# A helical minibinder on the face of a bacterial four-helix bundle

The starting design is an 80-residue minibinder that lays three of its helices against its target, a bacterial four-helix bundle protein.

Target sequence: MKSHKDLDVWQKALDLSVEVYRLTGSFPKDEVYAMTSQMRRAAVSIASNIAEGAARRTDKDFIHFLHTALGSASELDTQIEIVARVGLADKEKIQVLQSEVGVISKMLCGLIRSVENKKHD

Starting design: SSAAFLANMTPAEKEVAITILQRIASMAGDPEIIARQEDLVARMRSGDSPAEELLEEIDDWIPDAIRAAEEARRRERRAQ

This is the structural model for those sequences.
Amino acid sequence: MKSHKDLDVWQKALDLSVEVYRLTGSFPKDEVYAMTSQMRRAAVSIASNIAEGAARRTDKDFIHFLHTALGSASELDTQIEIVARVGLADKEKIQVLQSEVGVISKMLCGLIRSVENKKHD
Amino acid sequence: SSAAFLANMTPAEKEVAITILQRIASMAGDPEIIARQEDLVARMRSGDSPAEELLEEIDDWIPDAIRAAEEARRRERRAQ
């Protein structure tokens, strides 16, 4: 594996992060600022954990970071659901984000299985 | 808080955050938005600015950049 930039899941996680920044950029600063910060951190953590794992020498480390990324995806999914129930965003935007988190989660699971099946130590 | 997020970023998280700002600026296509983003990124990488000051400027920049990007998208759709 040459670089995390060659991973489709990393590219999608980066694009998801852009969409989270777009969504939270319109949030009222005073009353939901903690949610904005948490969502941006969760989104950034997906991409950053994929990249860090891809830079590691062992498949065991890679799998560890991919599981961490998957945990961040689950956290973000929950936060998007909260945003939806509070009414902070357009339902069409919520549906797109939830769908993209779902796609990324499935890709992470597939990548973990793929690396586990190739594991030699 | 957002200040804690910036202050506690790992090197990998910092580069992802920078890449996000760069992509948003690119989508906006507005020279002023791009110039502001370039200044923010330089300061994030150098560490010369207090995290609190950078955060405030990033938070001010994001709505402007998003608005510019949405306006650019609308113009593209109207041209189709």

Binder helix 2 runs through the middle of the interface, placing Val16 against target Val44, Ala47 and Ser48, and Ile20 against target Ser17, Val18 and Tyr21. Helix 1 reaches target Tyr33, Arg41 and Val44. On helix 4, Ile62 meets target Tyr21, while Asp59 hydrogen-bonds to target Tyr33 and pairs with target Arg40.

All structures and binding effects described here are computed, and none is measured. Each candidate is made from, and compared with, the best design so far, called the working design.

## Helix 1 and the central helix

Assuming the binder acquires F5D in helix 1 and D60P in helix 4, the complex is predicted to be about as stable as before. Binder Phe5 rests on target Arg41 and Val44, whereas aspartate hydrogen-bonds to target Ser37, perhaps offsetting the lost ring. Position 60 gives up only a faint contact with target Lys29. Neither mutation is kept.

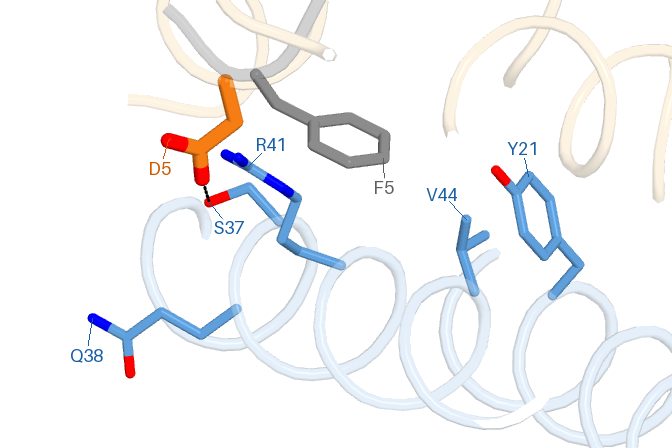
F5D, with the old side chain in gray, the new one in orange and target residues, including Ser37, Arg41 and Val44, in blue. Here and below, any dashes link polar atoms that lie close in one sampled model; some don't hold up in repeat predictions, and the text doesn't count them.

After E13Q and I20M in helix 2, the binder is expected to hold on more loosely than the working design, which stays. Binder Glu13 normally touches target Val44 and hydrogen-bonds to target Ser45. The candidate removes its charge and makes the branched Ile20 flexible, but cannot be placed reliably, so the cause is unresolved.

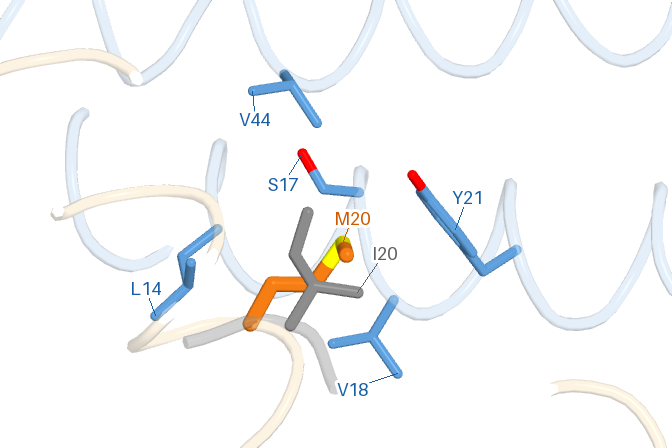
I20M beside target Ser17, Val18 and Tyr21.

In the computational screen, R23H is predicted to weaken binding greatly and is dropped. Binder Arg23, on helix 2, lies along target Leu14 and Val18 and forms a salt bridge with target Asp15. No dependable pose emerges, but a shorter, mostly neutral histidine plausibly supplies neither the reach nor the charge.

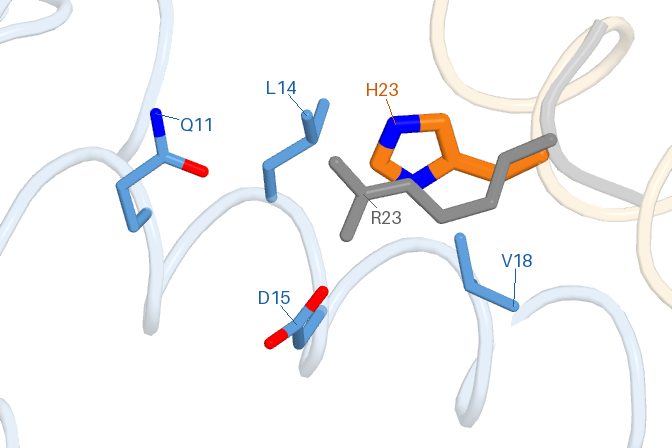
R23H laid onto the earlier design's pose, near target Leu14, Asp15 and Val18.

With S2P, the complex is predicted to be more stable, and this candidate becomes the working design. Binder Ser2 hydrogen-bonds to target Tyr33. Proline gives up that bond but stays against the ring, and its backbone hydrogen-bonds to target Ser37. A rigid, nonpolar residue may suit both the aromatic neighbor and the start of helix 1.

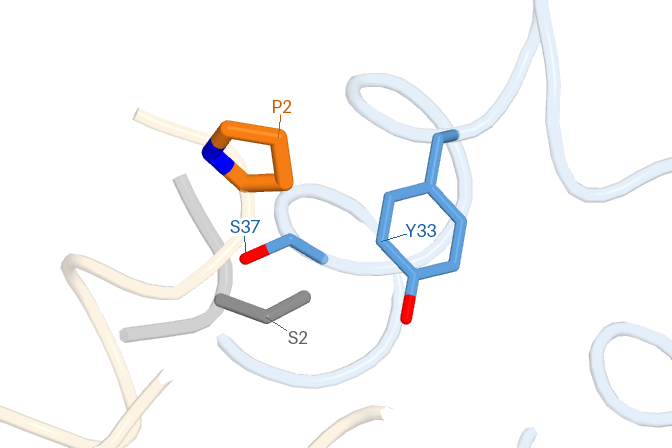
S2P beside target Tyr33 and Ser37.

After F5W and L6F in helix 1 and L55D and I66V in helix 4, the modelled grip is looser, and the set is discarded. Binder Leu55 leans on target Tyr33, a contact that aspartate loses. Binder Trp5 retains target Arg41 and Val44, Val66 retains target Arg22, and position 6 has no lasting contact either way. Losing the leucine is a plausible cost, though it is not tested alone.

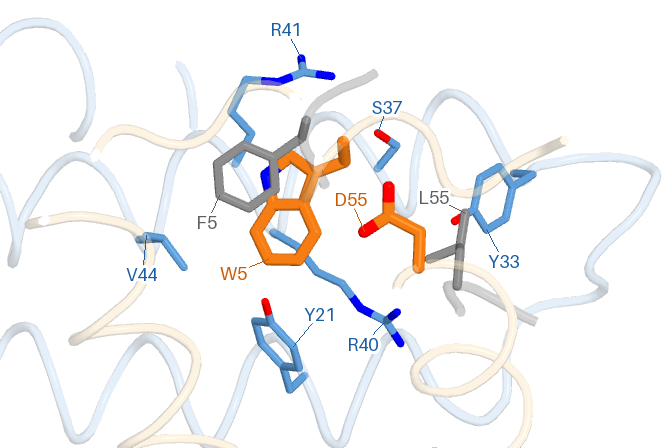
F5W and L55D with target Tyr33, Arg41 and Val44.

## Helices 2 and 4 around target Tyr21

The combination I20P, M27F, L55Y and D60Q is predicted to weaken binding sharply and is set aside. It yields no trustworthy pose. Proline probably distorts helix 2 where Ile20 meets the target, and glutamine cannot keep the salt bridge that binder Asp60 now makes with target Lys29. The new aromatic residues may also contribute.

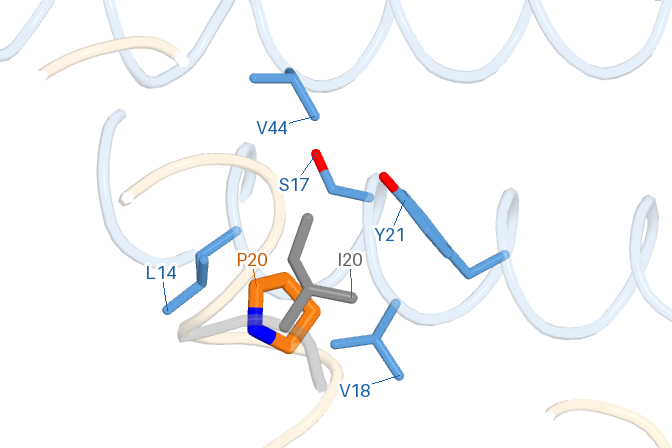
I20P laid onto the earlier design's pose, facing target Ser17, Val18 and Tyr21.

If the binder takes on I20E, R23E, E56A and D60S, the complex is expected to be far less stable, so none is kept. Its geometry is uncertain, but chemistry suggests two liabilities: a charge replaces binder Ile20 in largely nonpolar surroundings, and Glu23 would face the like charge of target Asp15.

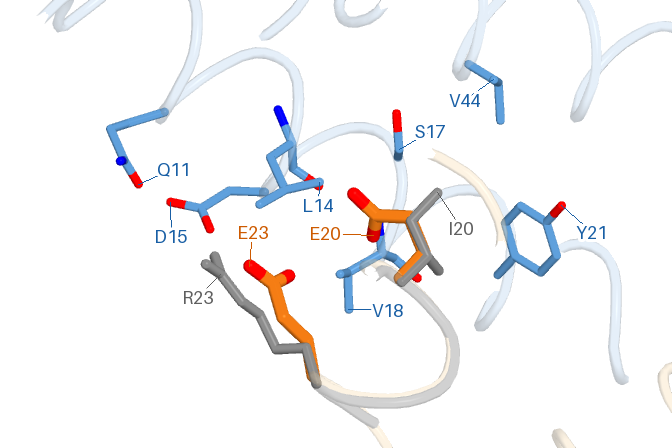
I20E and R23E laid onto the earlier design's pose, with target Leu14, Asp15, Val18 and Tyr21.

After E13Y and I62S, the predicted hold is much looser, and the working design stands. Tyrosine adds bulk where binder Glu13 meets target Val44, while serine removes most of the surface that Ile62 offers target Tyr21. Without a reliable pose or separate variants, the effects cannot be untangled.

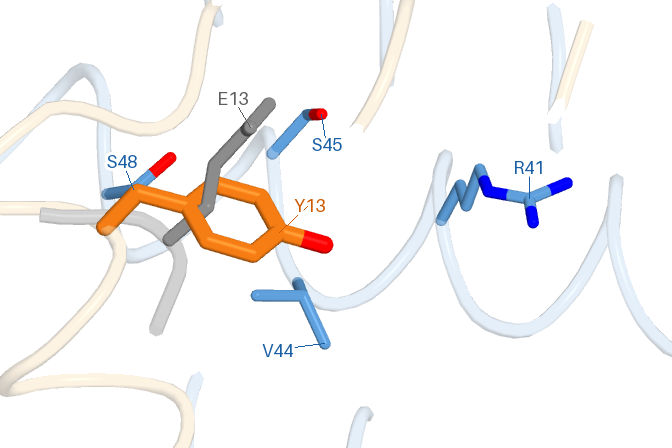
E13Y near target Val44, Ser45 and Ser48.

## The flanks of the interface

F5W on its own is computed to strengthen binding and is carried forward. Binder Phe5 touches target Arg40, Arg41 and Val44. Tryptophan keeps the latter two, and binder Pro2 now settles against target Ser37. The broader ring may cover the valine and the arginine's aliphatic stem better, although the earlier tolerance of aspartate suggests that a ring is not essential. The setback in the previous candidate containing F5W therefore probably involves its companion mutations.

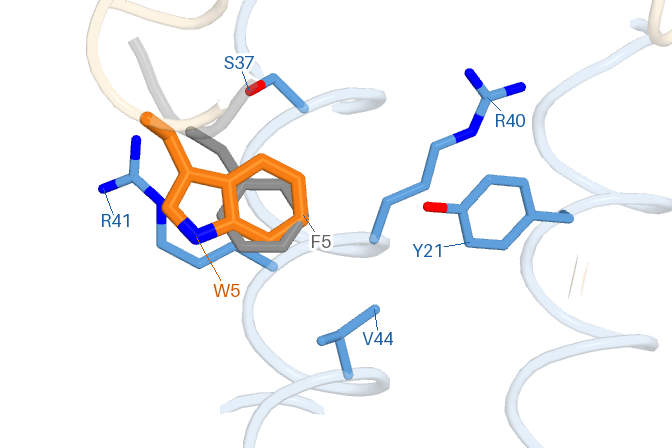
F5W beside target Arg40, Arg41 and Val44.

Assuming the binder gains E38Q and D60E, predicted stability is about unchanged, and neither is adopted. Position 38, on helix 3, makes no persistent contact with the target. Binder Glu60 only grazes target Lys29 where Asp60 forms a salt bridge, suggesting that this pairing contributes little.

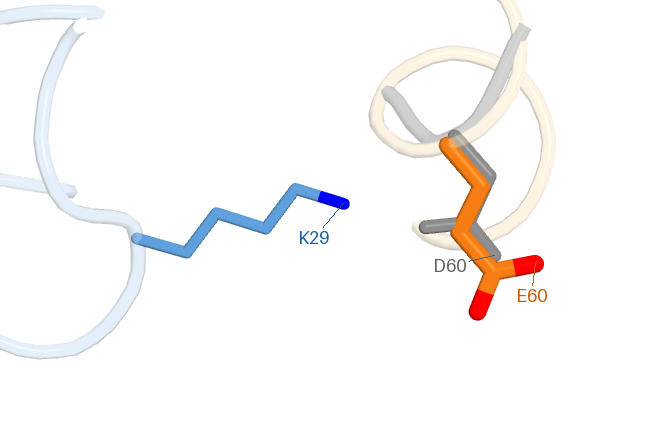
D60E beside target Lys29.

After T19L and I66V, the binder is predicted to hold on more tightly, and both enter the working design. On helix 2, Thr19 reaches only target Leu14, while leucine spans target Trp10 as well. Binder Val66 preserves the contact with target Arg22, which binder Ile24 now joins. Wider hydrophobic coverage is a likely explanation, though the mutations share the credit.

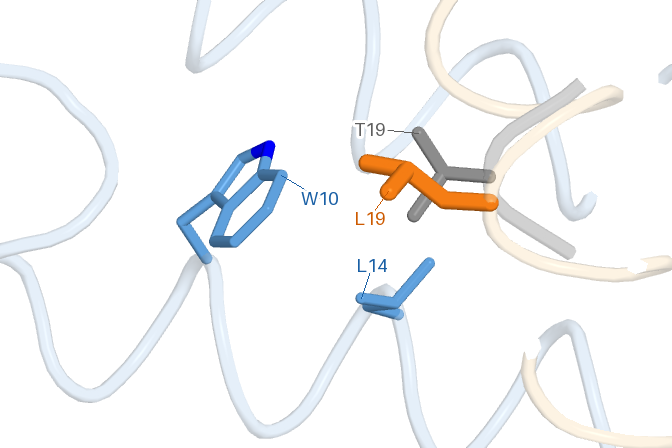
T19L with target Trp10 and Leu14.

## The surface around target Tyr21 and Arg22

The screen predicts that I62W weakens binding severely, and it is rejected. Tryptophan keeps the isoleucine's contact with target Tyr21 and adds target Arg40, but binder Asp59 no longer rests against target Tyr33. The large ring may crowd helix 4 out of its preferred seat, so an added contact need not be a gain.

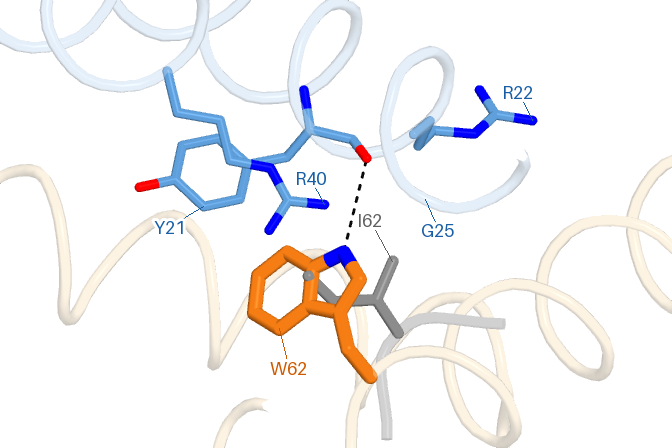
I62W among target Tyr21, Arg22, Gly25 and Arg40.

With I24L, D60E, A69I and R73E, the complex is expected to be more stable, and all four are retained. Binder Arg73 has no steady partner, whereas glutamate forms a salt bridge from helix 4 to target Arg22. Binder position 24 shifts from that arginine to target Val18, while Glu60 and Ile69 only brush the target. Charge complementarity is an attractive explanation, but R73E is not tested alone.

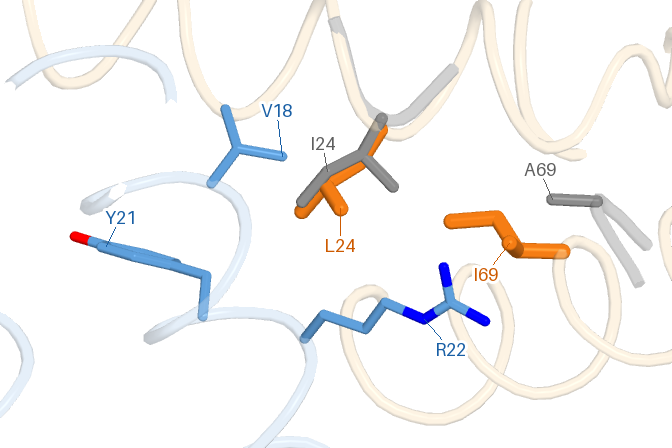
I24L and A69I near target Val18, Tyr21 and Arg22.

## The stretch from target Tyr33 to Ser48

After E13R and E70K, the modelled hold is far looser, and both are dropped. Binder Arg13 touches target Val44 and Ser48 just as glutamate does, and Lys70 gains a hydrogen bond to target Ser26, so the contacts do not explain the loss. Positive charge near target Arg41 and Arg22 may be unfavorable.

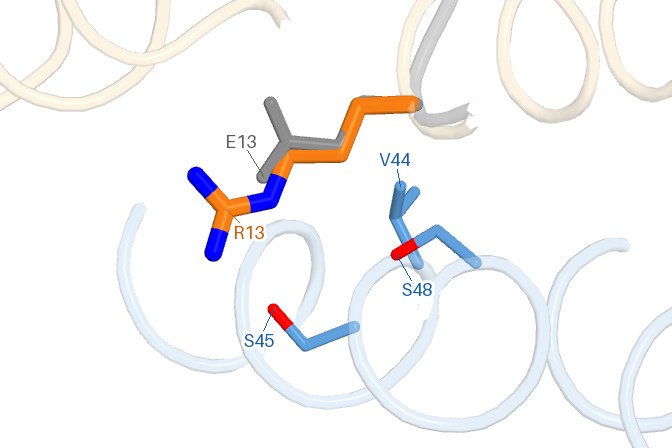
E13R beside target Val44, Ser45 and Ser48.

Together, P2Y, W5Y, M27D and E73N are predicted to weaken binding and are not kept. Binder Tyr2 preserves proline's partners, but Tyr5 loses target Val44, Asp27 loses methionine's light contacts, and Asn73 cannot form the salt bridge to target Arg22. Any of these losses could contribute.

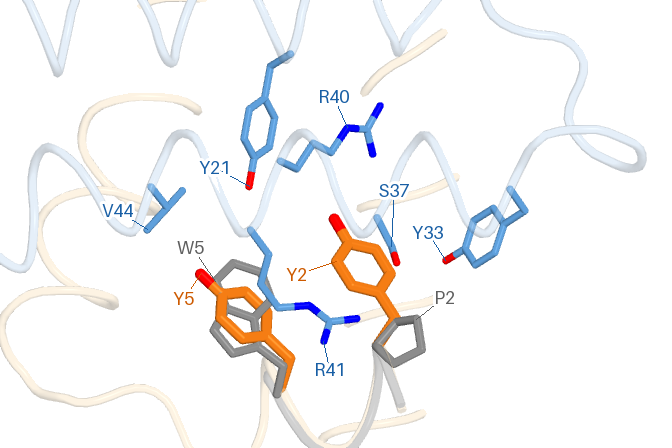
P2Y and W5Y with target Tyr33, Ser37, Arg41 and Val44.

Should the binder acquire P2T, the complex is predicted to be less stable, so proline stays. Threonine hydrogen-bonds to target Ser37 but leaves target Tyr33, and binder Glu15 loses its hydrogen bond to target His4. As with serine, a hydroxyl seems to be worth less here than proline's rigid ring.

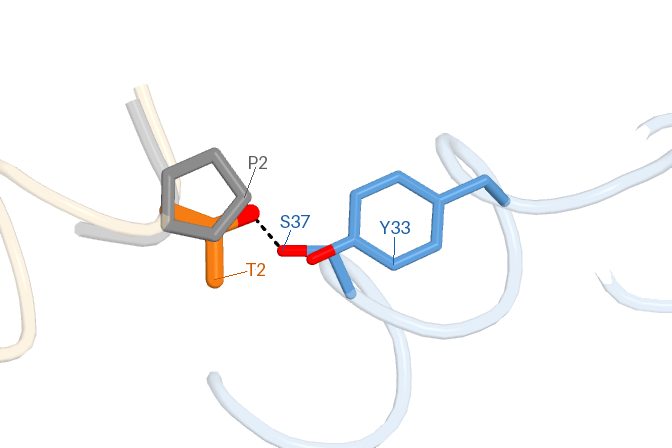
P2T beside target Tyr33 and Ser37.

After W5S and E13W, the binder is expected to hold on far more loosely, and the pair is discarded. Binder Ser5 loses target Arg41 and Val44, while Trp13 keeps target Val44 but loses Ser48. Binder Pro2 and Asp59 also stop resting on target Tyr33, suggesting a disturbance that spreads beyond the mutated sites.

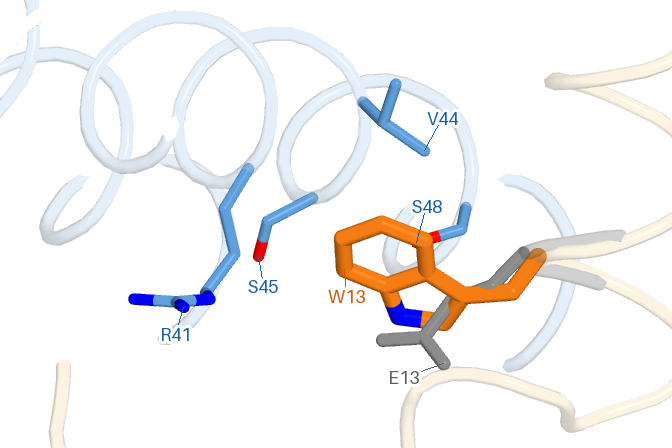
E13W near target Arg41, Val44 and Ser48.

## The assembled interface

The best design overall carries S2P, F5W, T19L, I24L, D60E, I66V, A69I and R73E. It is predicted to bind far better than the starting design, and its interface is modelled with confidence.

Final design: SPAAWLANMTPAEKEVAILILQRLASMAGDPEIIARQEDLVARMRSGDSPAEELLEEIDEWIPDAVRAIEEAERRERRAQ

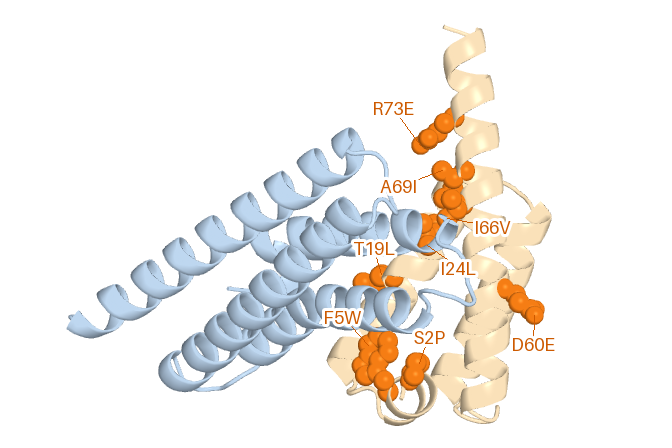
The final complex, with the target in pale blue, the binder in pale orange and side chains that differ from the start as orange spheres.

The predictions favor an aliphatic face on binder helix 2, where Val16, Leu19, Ile20 and Leu24 cover target Trp10, Leu14, Val18, Tyr21 and Val44, with the long Arg23 alongside. On helix 1, they favor proline at position 2 against target Tyr33 and tryptophan at position 5 over target Arg41 and Val44. On helix 4, they favor the moderate bulk of isoleucine at position 62. The best design also sets the acidic Asp59 and Glu73 opposite target Arg40 and Arg22, although neither is tested alone.

The clearest things to avoid in the binder are histidine at position 23, tryptophan at 62 and small hydroxyl residues at 2. Every candidate that replaces Glu13 or Ile20 is also predicted to bind more weakly, always alongside other mutations, so the cautious choice is to keep both.